The target was a SpoVG family protein from the Microgenomates group, possibly a single domain of it. The site spanned a strand surface carrying W42, T58, R67 and Y68, loops bearing R46, R50 and F73, and a helix presenting K77, W80, F81 and E84.

Target sequence: MEMRDVKIKVFIKDKGNLIANANVSINTVLFSFVTIKGFQIWKSDRFNERLQEQVNITPPTKQTYGRYTPQVFFEDKNKWFELEQMVYDAFNTERQKGNSKPATEEVNIDDIPDNL

The starting 75-residue minibinder paired its second strand with the target backbone at G66 and Y68 and laid its second helix across the site.

Starting sequence: GPPPPRLELFFDPKTNRMSMLVEGPVTPEELKRLFDEALAKVLARIDPNDKIDIEYAERHAENLYLPALYDVENQ

Backbone model:
Amino acid sequence: MEMRDVKIKVFIKDKGNLIANANVSINTVLFSFVTIKGFQIWKSDRFNERLQEQVNITPPTKQTYGRYTPQVFFEDKNKWFELEQMVYDAFNTERQKGNSKPATEEVNIDDIPDNL
Amino acid sequence: GPPPPRLELFFDPKTNRMSMLVEGPVTPEELKRLFDEALAKVLARIDPNDKIDIEYAERHAENLYLPALYDVENQ
């Protein structure tokens, strides 16, 4: 899976065990970028050895009459784990912005990375 | 009395597709116990040498459990 073929936007929730939502856009051969909304990042009691944190990244899931069904299925298991890592990396980057930039601080042009 | 709570994981080992059913009122502790039991049954059907298949099944099941736990805690 090519890194340029996946775009991820994370929204920090900071609400209990649901700690973020994410939109995942995948560049497809037939339709260009297709956006899947409703990925969720959860605190978990289980350690995720790939991500090195107690988190779980969940594709969108429908609940109907007590039945929980994934709305998206990735047939290639390794490609799923690659996407999981990409979502986590985007989540981690977004989470760290809250630690390094106060909400009221003025935008500083000098914060633009030199290596764009 | 009321029927005991139930949790079932429906797992197709050929396609690795999974869904989960939770029936009856359940506490977070009961949900976790039932989930751990159901997951153990799923994992027992997978070749123990297939690390990626085991890992995928564990993650896929947890993908269903965490939204269910949220629903139980916010009812």

All structures and binding effects were computed by a predictive model, not measured. Each variant introduced replacements into the current lead, initially the starting design.

## Variant 1: L39F/A68W

Binder L39, in the first helix, grazed target R46, while A68, in the second, rested against target Y68. With L39F/A68W in place, predicted binding was much weaker than for the current lead. F39 found no steady partner, and W68 spread over target Q63, G66 and Y68. Binder M20 lost its packing against target Y68, suggesting that the large ring crowded it.

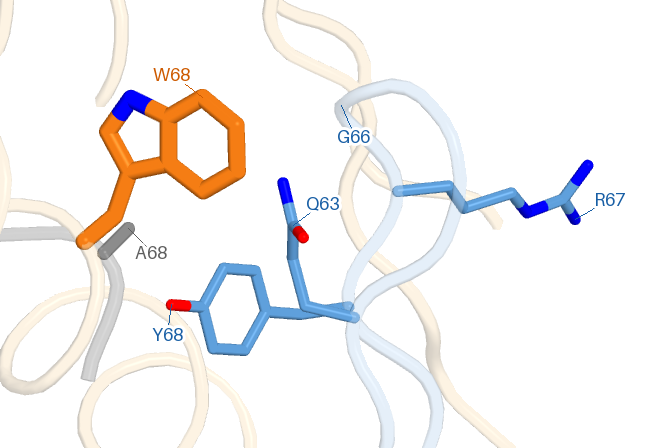
A68W near target Q63, G66 and Y68, with the old side chain gray, the new one orange and target residues blue. Only one of the repeated predictions is pictured each time, with dashes for its possible hydrogen bonds; a bond that most other predictions lack is treated as absent in the text.

## Variant 2: L21I

Binder L21, on the pairing strand, lay against target G66 and R67. The replacement seemed to leave predicted affinity where it was. I21 touched only R67, and binder F10 and S19 lost their contacts with that arginine, apparently at little cost. The lead was retained.

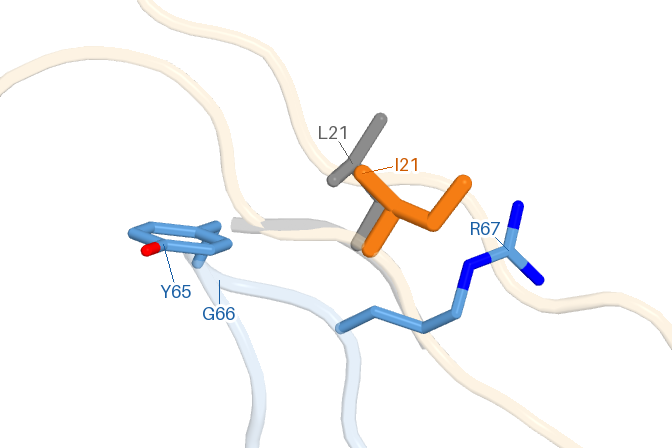
L21I beside target Y65, G66 and R67.

## Variant 3: R17T/D53E

Binder R17, on the same strand, touched target F73, and helical D53 packed against target K77 and formed a salt bridge with it. After R17T/D53E, the model showed a loss in affinity. T17 still reached F73, and E53 kept the salt bridge without the packing. The longer acid may have fitted less closely, although neither replacement was tested alone.

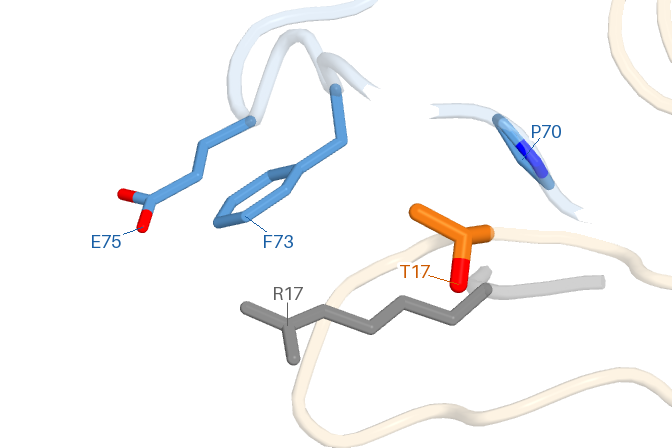
R17T near target P70, F73 and E75.

## Variant 4: Y56V/A68G

Binder Y56, in the second helix, lay among target K77, W80 and F81 and hydrogen-bonded to the F74 backbone; A68 touched target Y68. Relative to the current lead, Y56V/A68G was predicted to bind far worse. The model could not place this binder reliably. Shrinking both side chains plausibly removed support at separate points along the helix.

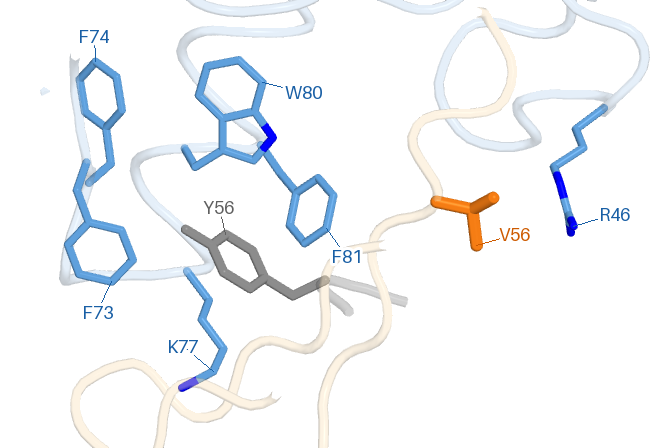
Y56V, overlaid on the earlier design's pose, near target F74, K77, W80 and F81.

## Variant 5: I52D/E62R

In the second helix, binder I52 contacted target F81, while E62 hydrogen-bonded to target S44 and lay against R46 and N56. The pair was predicted to make the binder neither tighter nor looser. D52 formed a salt bridge with target R50, and R62 formed one with D45 while approaching the like-charged R46. These pairings may have offset the lost F81 packing and the broken bridge from binder D36 to target R46.

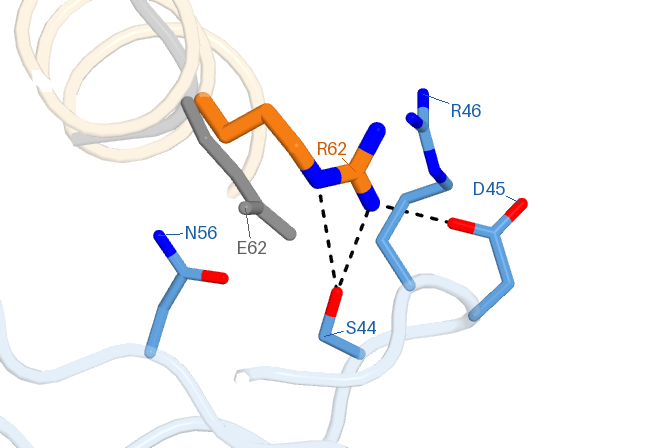
E62R among target S44, D45, R46 and N56.

## Variant 6: N63Y/P67V

Further along that helix, binder N63 hydrogen-bonded to target N56 and touched T58 and P59, while P67 sat against target W42 and Y68. With both replaced, computed binding was weaker. V67 kept the same partners, and Y63 traded the N56 bond for bonds to target Q40, P59 and T61. Binder Y56 lost its bond to target F74, so accommodating the new ring may have shifted the helix.

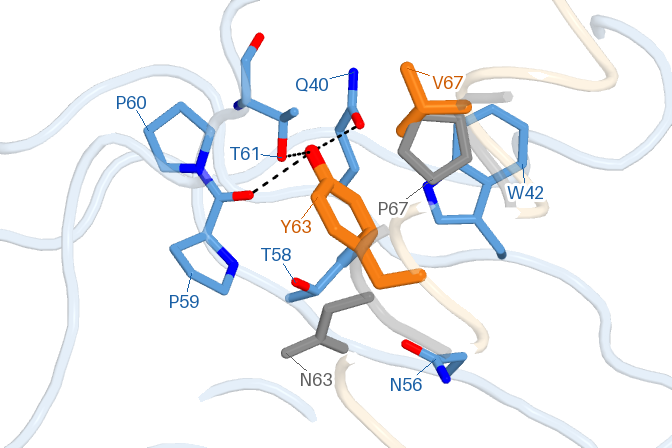
N63Y/P67V near target Q40, W42, T58, P59 and T61.

## Variant 7: S19L/D71Y

Binder S19, on the pairing strand, hydrogen-bonded to target R67, and D71, late in the second helix, to target Y68. The replacements appeared to leave predicted affinity much lower. L19 and Y71 only brushed the target, suggesting that added bulk was a poor substitute for the two polar contacts.

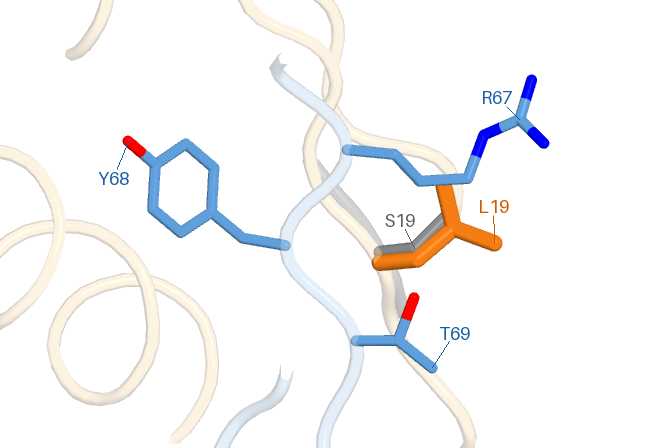
S19L beside target R67, Y68 and T69.

## Variant 8: L66M/A68Q

Binder L66, in the second helix, contacted target W42 and N56, and A68 abutted target Y68. After L66M/A68Q, the binder showed a large predicted loss in affinity. M66 kept both partners, and Q68 added a hydrogen bond to target Y68. Packing against target K77 and F81 diminished, however, as might follow if glutamine displaced the helix.

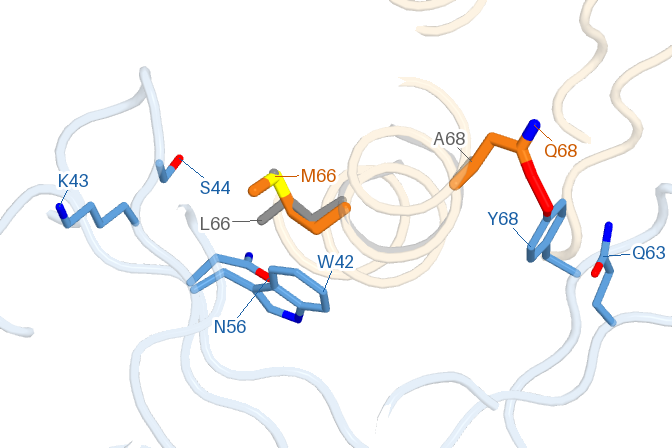
L66M/A68Q near target W42, N56, Q63 and Y68.

## Variant 9: M20E/Y56V

Binder M20 paired its backbone with target Y68 and packed against it, while Y56 spanned target F74, K77, W80 and F81. This variant was expected to bind far worse than the current lead. E20 preserved both contacts, but V56 lost W80 and the F74 hydrogen bond. Removing the ring was a likely cause, though a charge beside target Y68 could also have contributed.

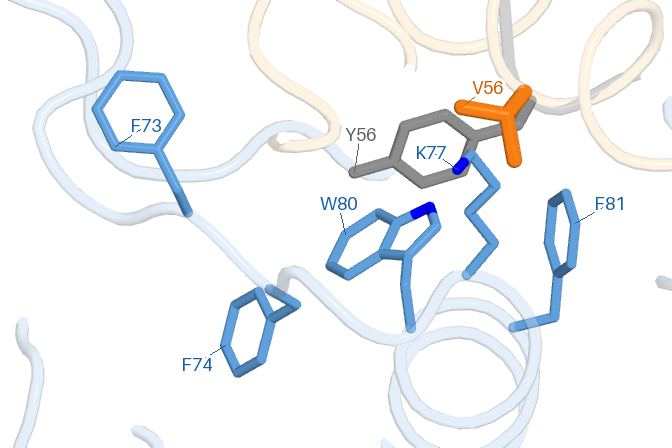
Y56V near target F74, K77, W80 and F81.

## Variant 10: A68R

Binder A68, whose only partner was target Y68, was replaced alone. A68R made the modelled binder much looser. The arginine still touched that tyrosine, but packing was lost at target R67, K77 and F81. Together with the tryptophan and glutamine variants, this suggested too little room for a long side chain.

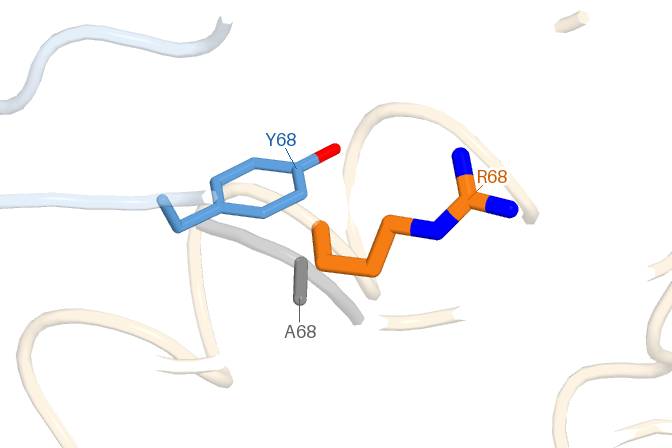
A68R against target Y68.

## Variant 11: N16G

Binder N16, at the start of the pairing strand, leaned on target K77. With N16G in place, predicted binding was stronger, and this variant became the current lead. G16 merely grazed target F73, but binder Y56 gained contact with that ring. Glycine's small size and backbone freedom may have let neighboring residues settle.

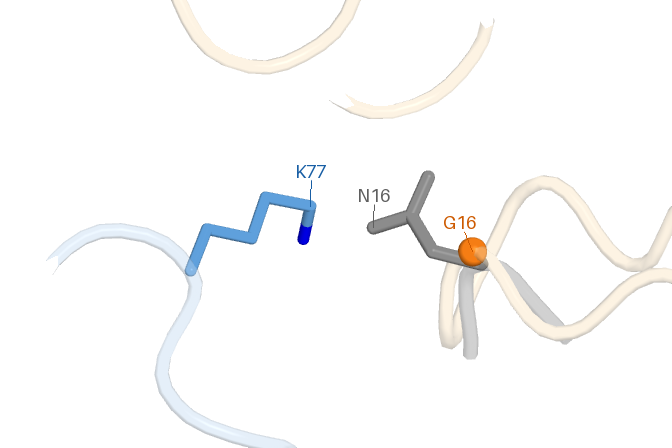
N16G near target K77.

## Variant 12: S19M/R59W

In the new lead, binder S19 touched target T69, and R59, in the second helix, formed a salt bridge with target E84 while lying near R50. S19M/R59W seemed to leave computed affinity far lower. M19 contacted target R67, while W59 hydrogen-bonded to N56 and I57 and packed against P59 and W80. These contacts apparently did not compensate for losing salt bridges to target E84 and, from binder E62, to R46.

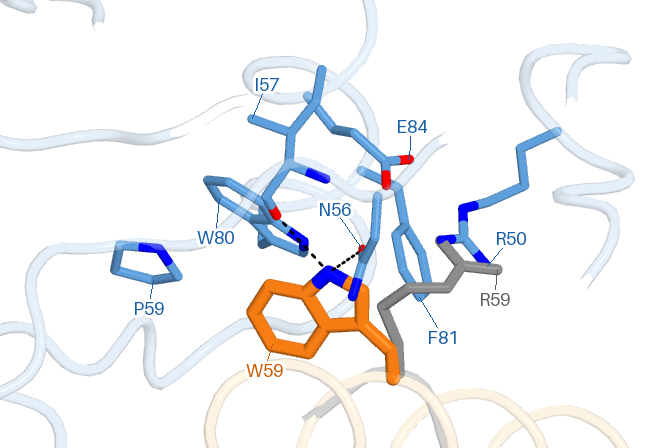
R59W among target N56, I57, P59, W80 and E84.

## Variant 13: R17E

Binder R17 rested on target F73. After R17E, predicted affinity was on a par with the current lead, which was kept. E17 maintained the contact despite the charge reversal, implying that charge mattered little here.

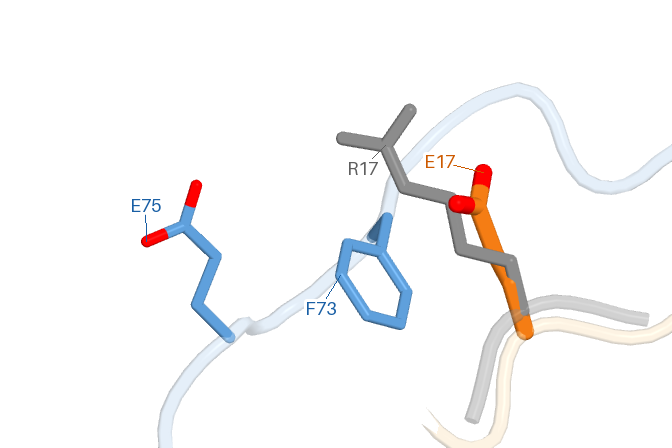
R17E near target F73 and E75.

## Variant 14: I52M

Binder I52 now packed against target K77 and F81. Relative to the current lead, I52M was predicted to bind about the same. The flexible methionine kept K77 and exchanged F81 for N78, apparently an even trade.

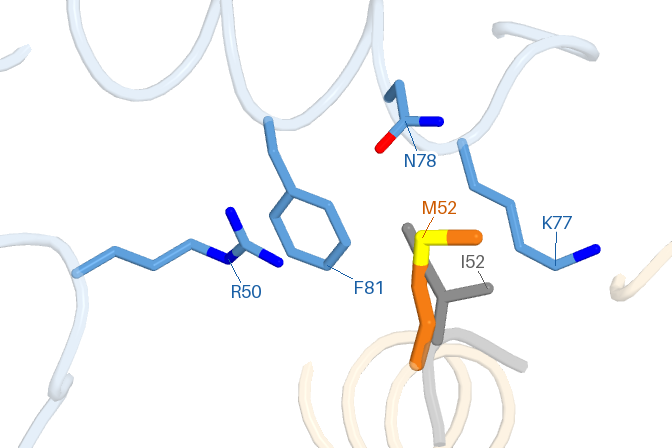
I52M near target K77, N78 and F81.

## Variant 15: G16N/E62Q

Binder G16 grazed target F73, while E62 contacted target S44 and N56 and formed a salt bridge with R46, close to the acidic D45. The pair left the modelled binder neither tighter nor looser. The restored N16 brushed target K77, and Q62 kept S44 and N56, shedding both the bridge and the repulsion. Neutralizing E62 may have offset the loss of glycine, but the contacts did not settle this, and G16 was retained.

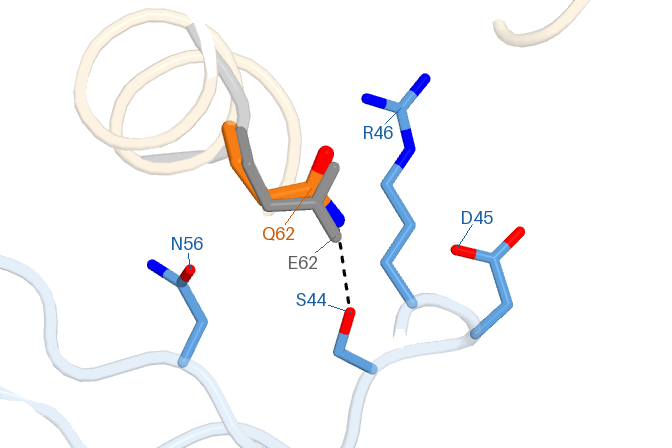
E62Q among target S44, D45, R46 and N56.

## Variant 16: M20R/L21E

Binder M20 paired with target Y68, and L21 covered target G66 and R67. With M20R/L21E in place, computed binding was weaker. R20 kept its contacts and E21 gained a salt bridge to target R67, but binder V22 lost its backbone bond to target G66. The charged pair may have frayed the strand pairing.

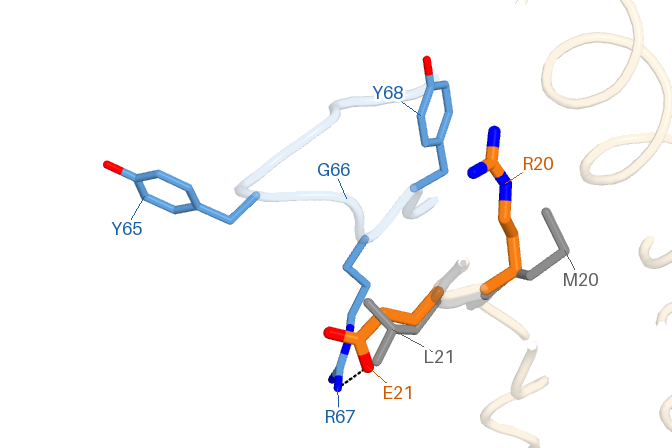
M20R/L21E along target G66, R67 and Y68.

## Variant 17: R17K/R59A

Binder R17 touched target F73, and R59 bridged to target E84. The replacements appeared to lower predicted affinity. K17 retained its contact, whereas A59 only skimmed target R50, N56 and F81. Since position 17 had tolerated charge reversal, the missing E84 bridge was the likelier cause.

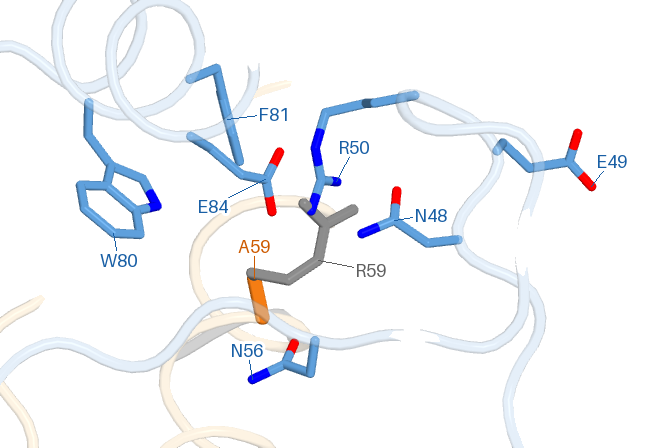
R59A near target R50, N56, F81 and E84.

## Variant 18: I52L/P67I

Binder I52 lay against target K77 and F81, and P67 against target W42 and Y68. After I52L/P67I, the binder showed a predicted gain in affinity and became the current lead. Both residues kept these partners, with L52 adding target N78 and I67 adding T58 and T61. Fuller nonpolar packing, and perhaps removal of a proline from the helix, could explain the gain, although the replacements were not separated.

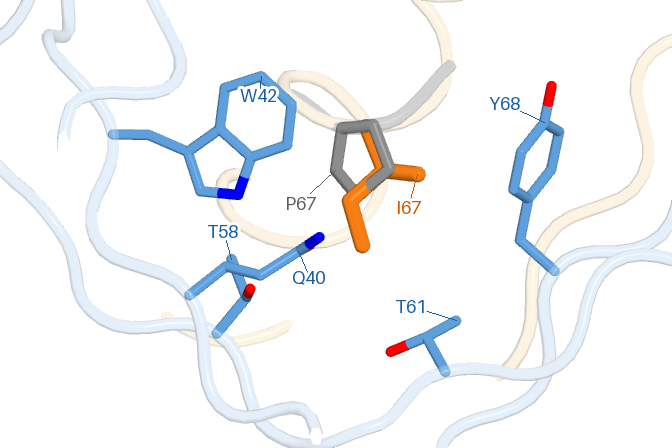
P67I among target W42, T58, T61 and Y68.

## Variant 19: R17F

Binder R17 still contacted target F73. R17F was expected to bind about as well as the current lead, which was retained. F17 added target P70, while binder N63 lost its hydrogen bond to target N56, and the extra aromatic surface brought no evident benefit.

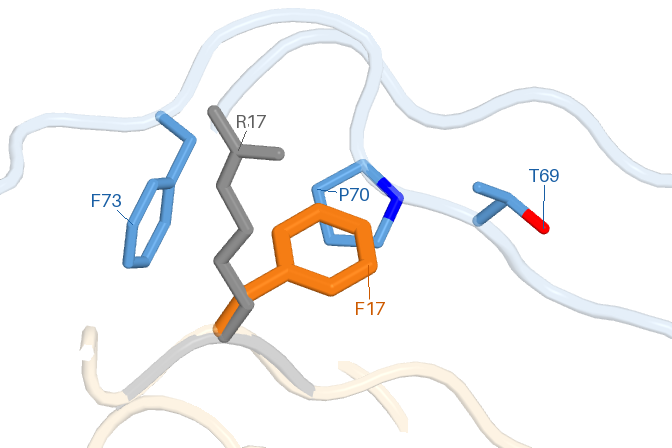
R17F near target T69, P70 and F73.

## Final design and target preferences

The best design carried N16G/I52L/P67I. It was predicted to bind far better than the starting design, with a confidently modelled interface.

Final sequence: GPPPPRLELFFDPKTGRMSMLVEGPVTPEELKRLFDEALAKVLARIDPNDKLDIEYAERHAENLYLIALYDVENQ

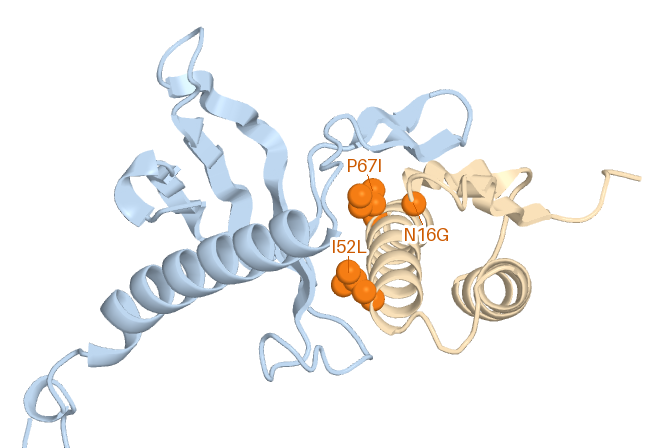
The final complex, with the target pale blue, the binder pale orange and side chains differing from the start as orange spheres.

The predictions favored a strand pairing binder positions 20 and 22 with target Y68 and G66, with nonpolar residues at 20 and 21 and glycine at 16. On the helix, they favored tyrosine at 56 against target K77, W80 and F81, arginine at 59 opposite target E84, and alanine at 68 against target Y68. Leucine at 52 and isoleucine at 67 together gave the preferred packing, and small polar residues were retained at 19, 63 and 71. Many of these preferences rested on paired replacements.

Binder positions 17 and 62 appeared tolerant of changes in charge. The predictions argued most directly against a long side chain at 68, and also against shortening 56, removing the charge at 59, charging both 20 and 21, or adding bulk at 19, 63 and 71, even where new contacts formed.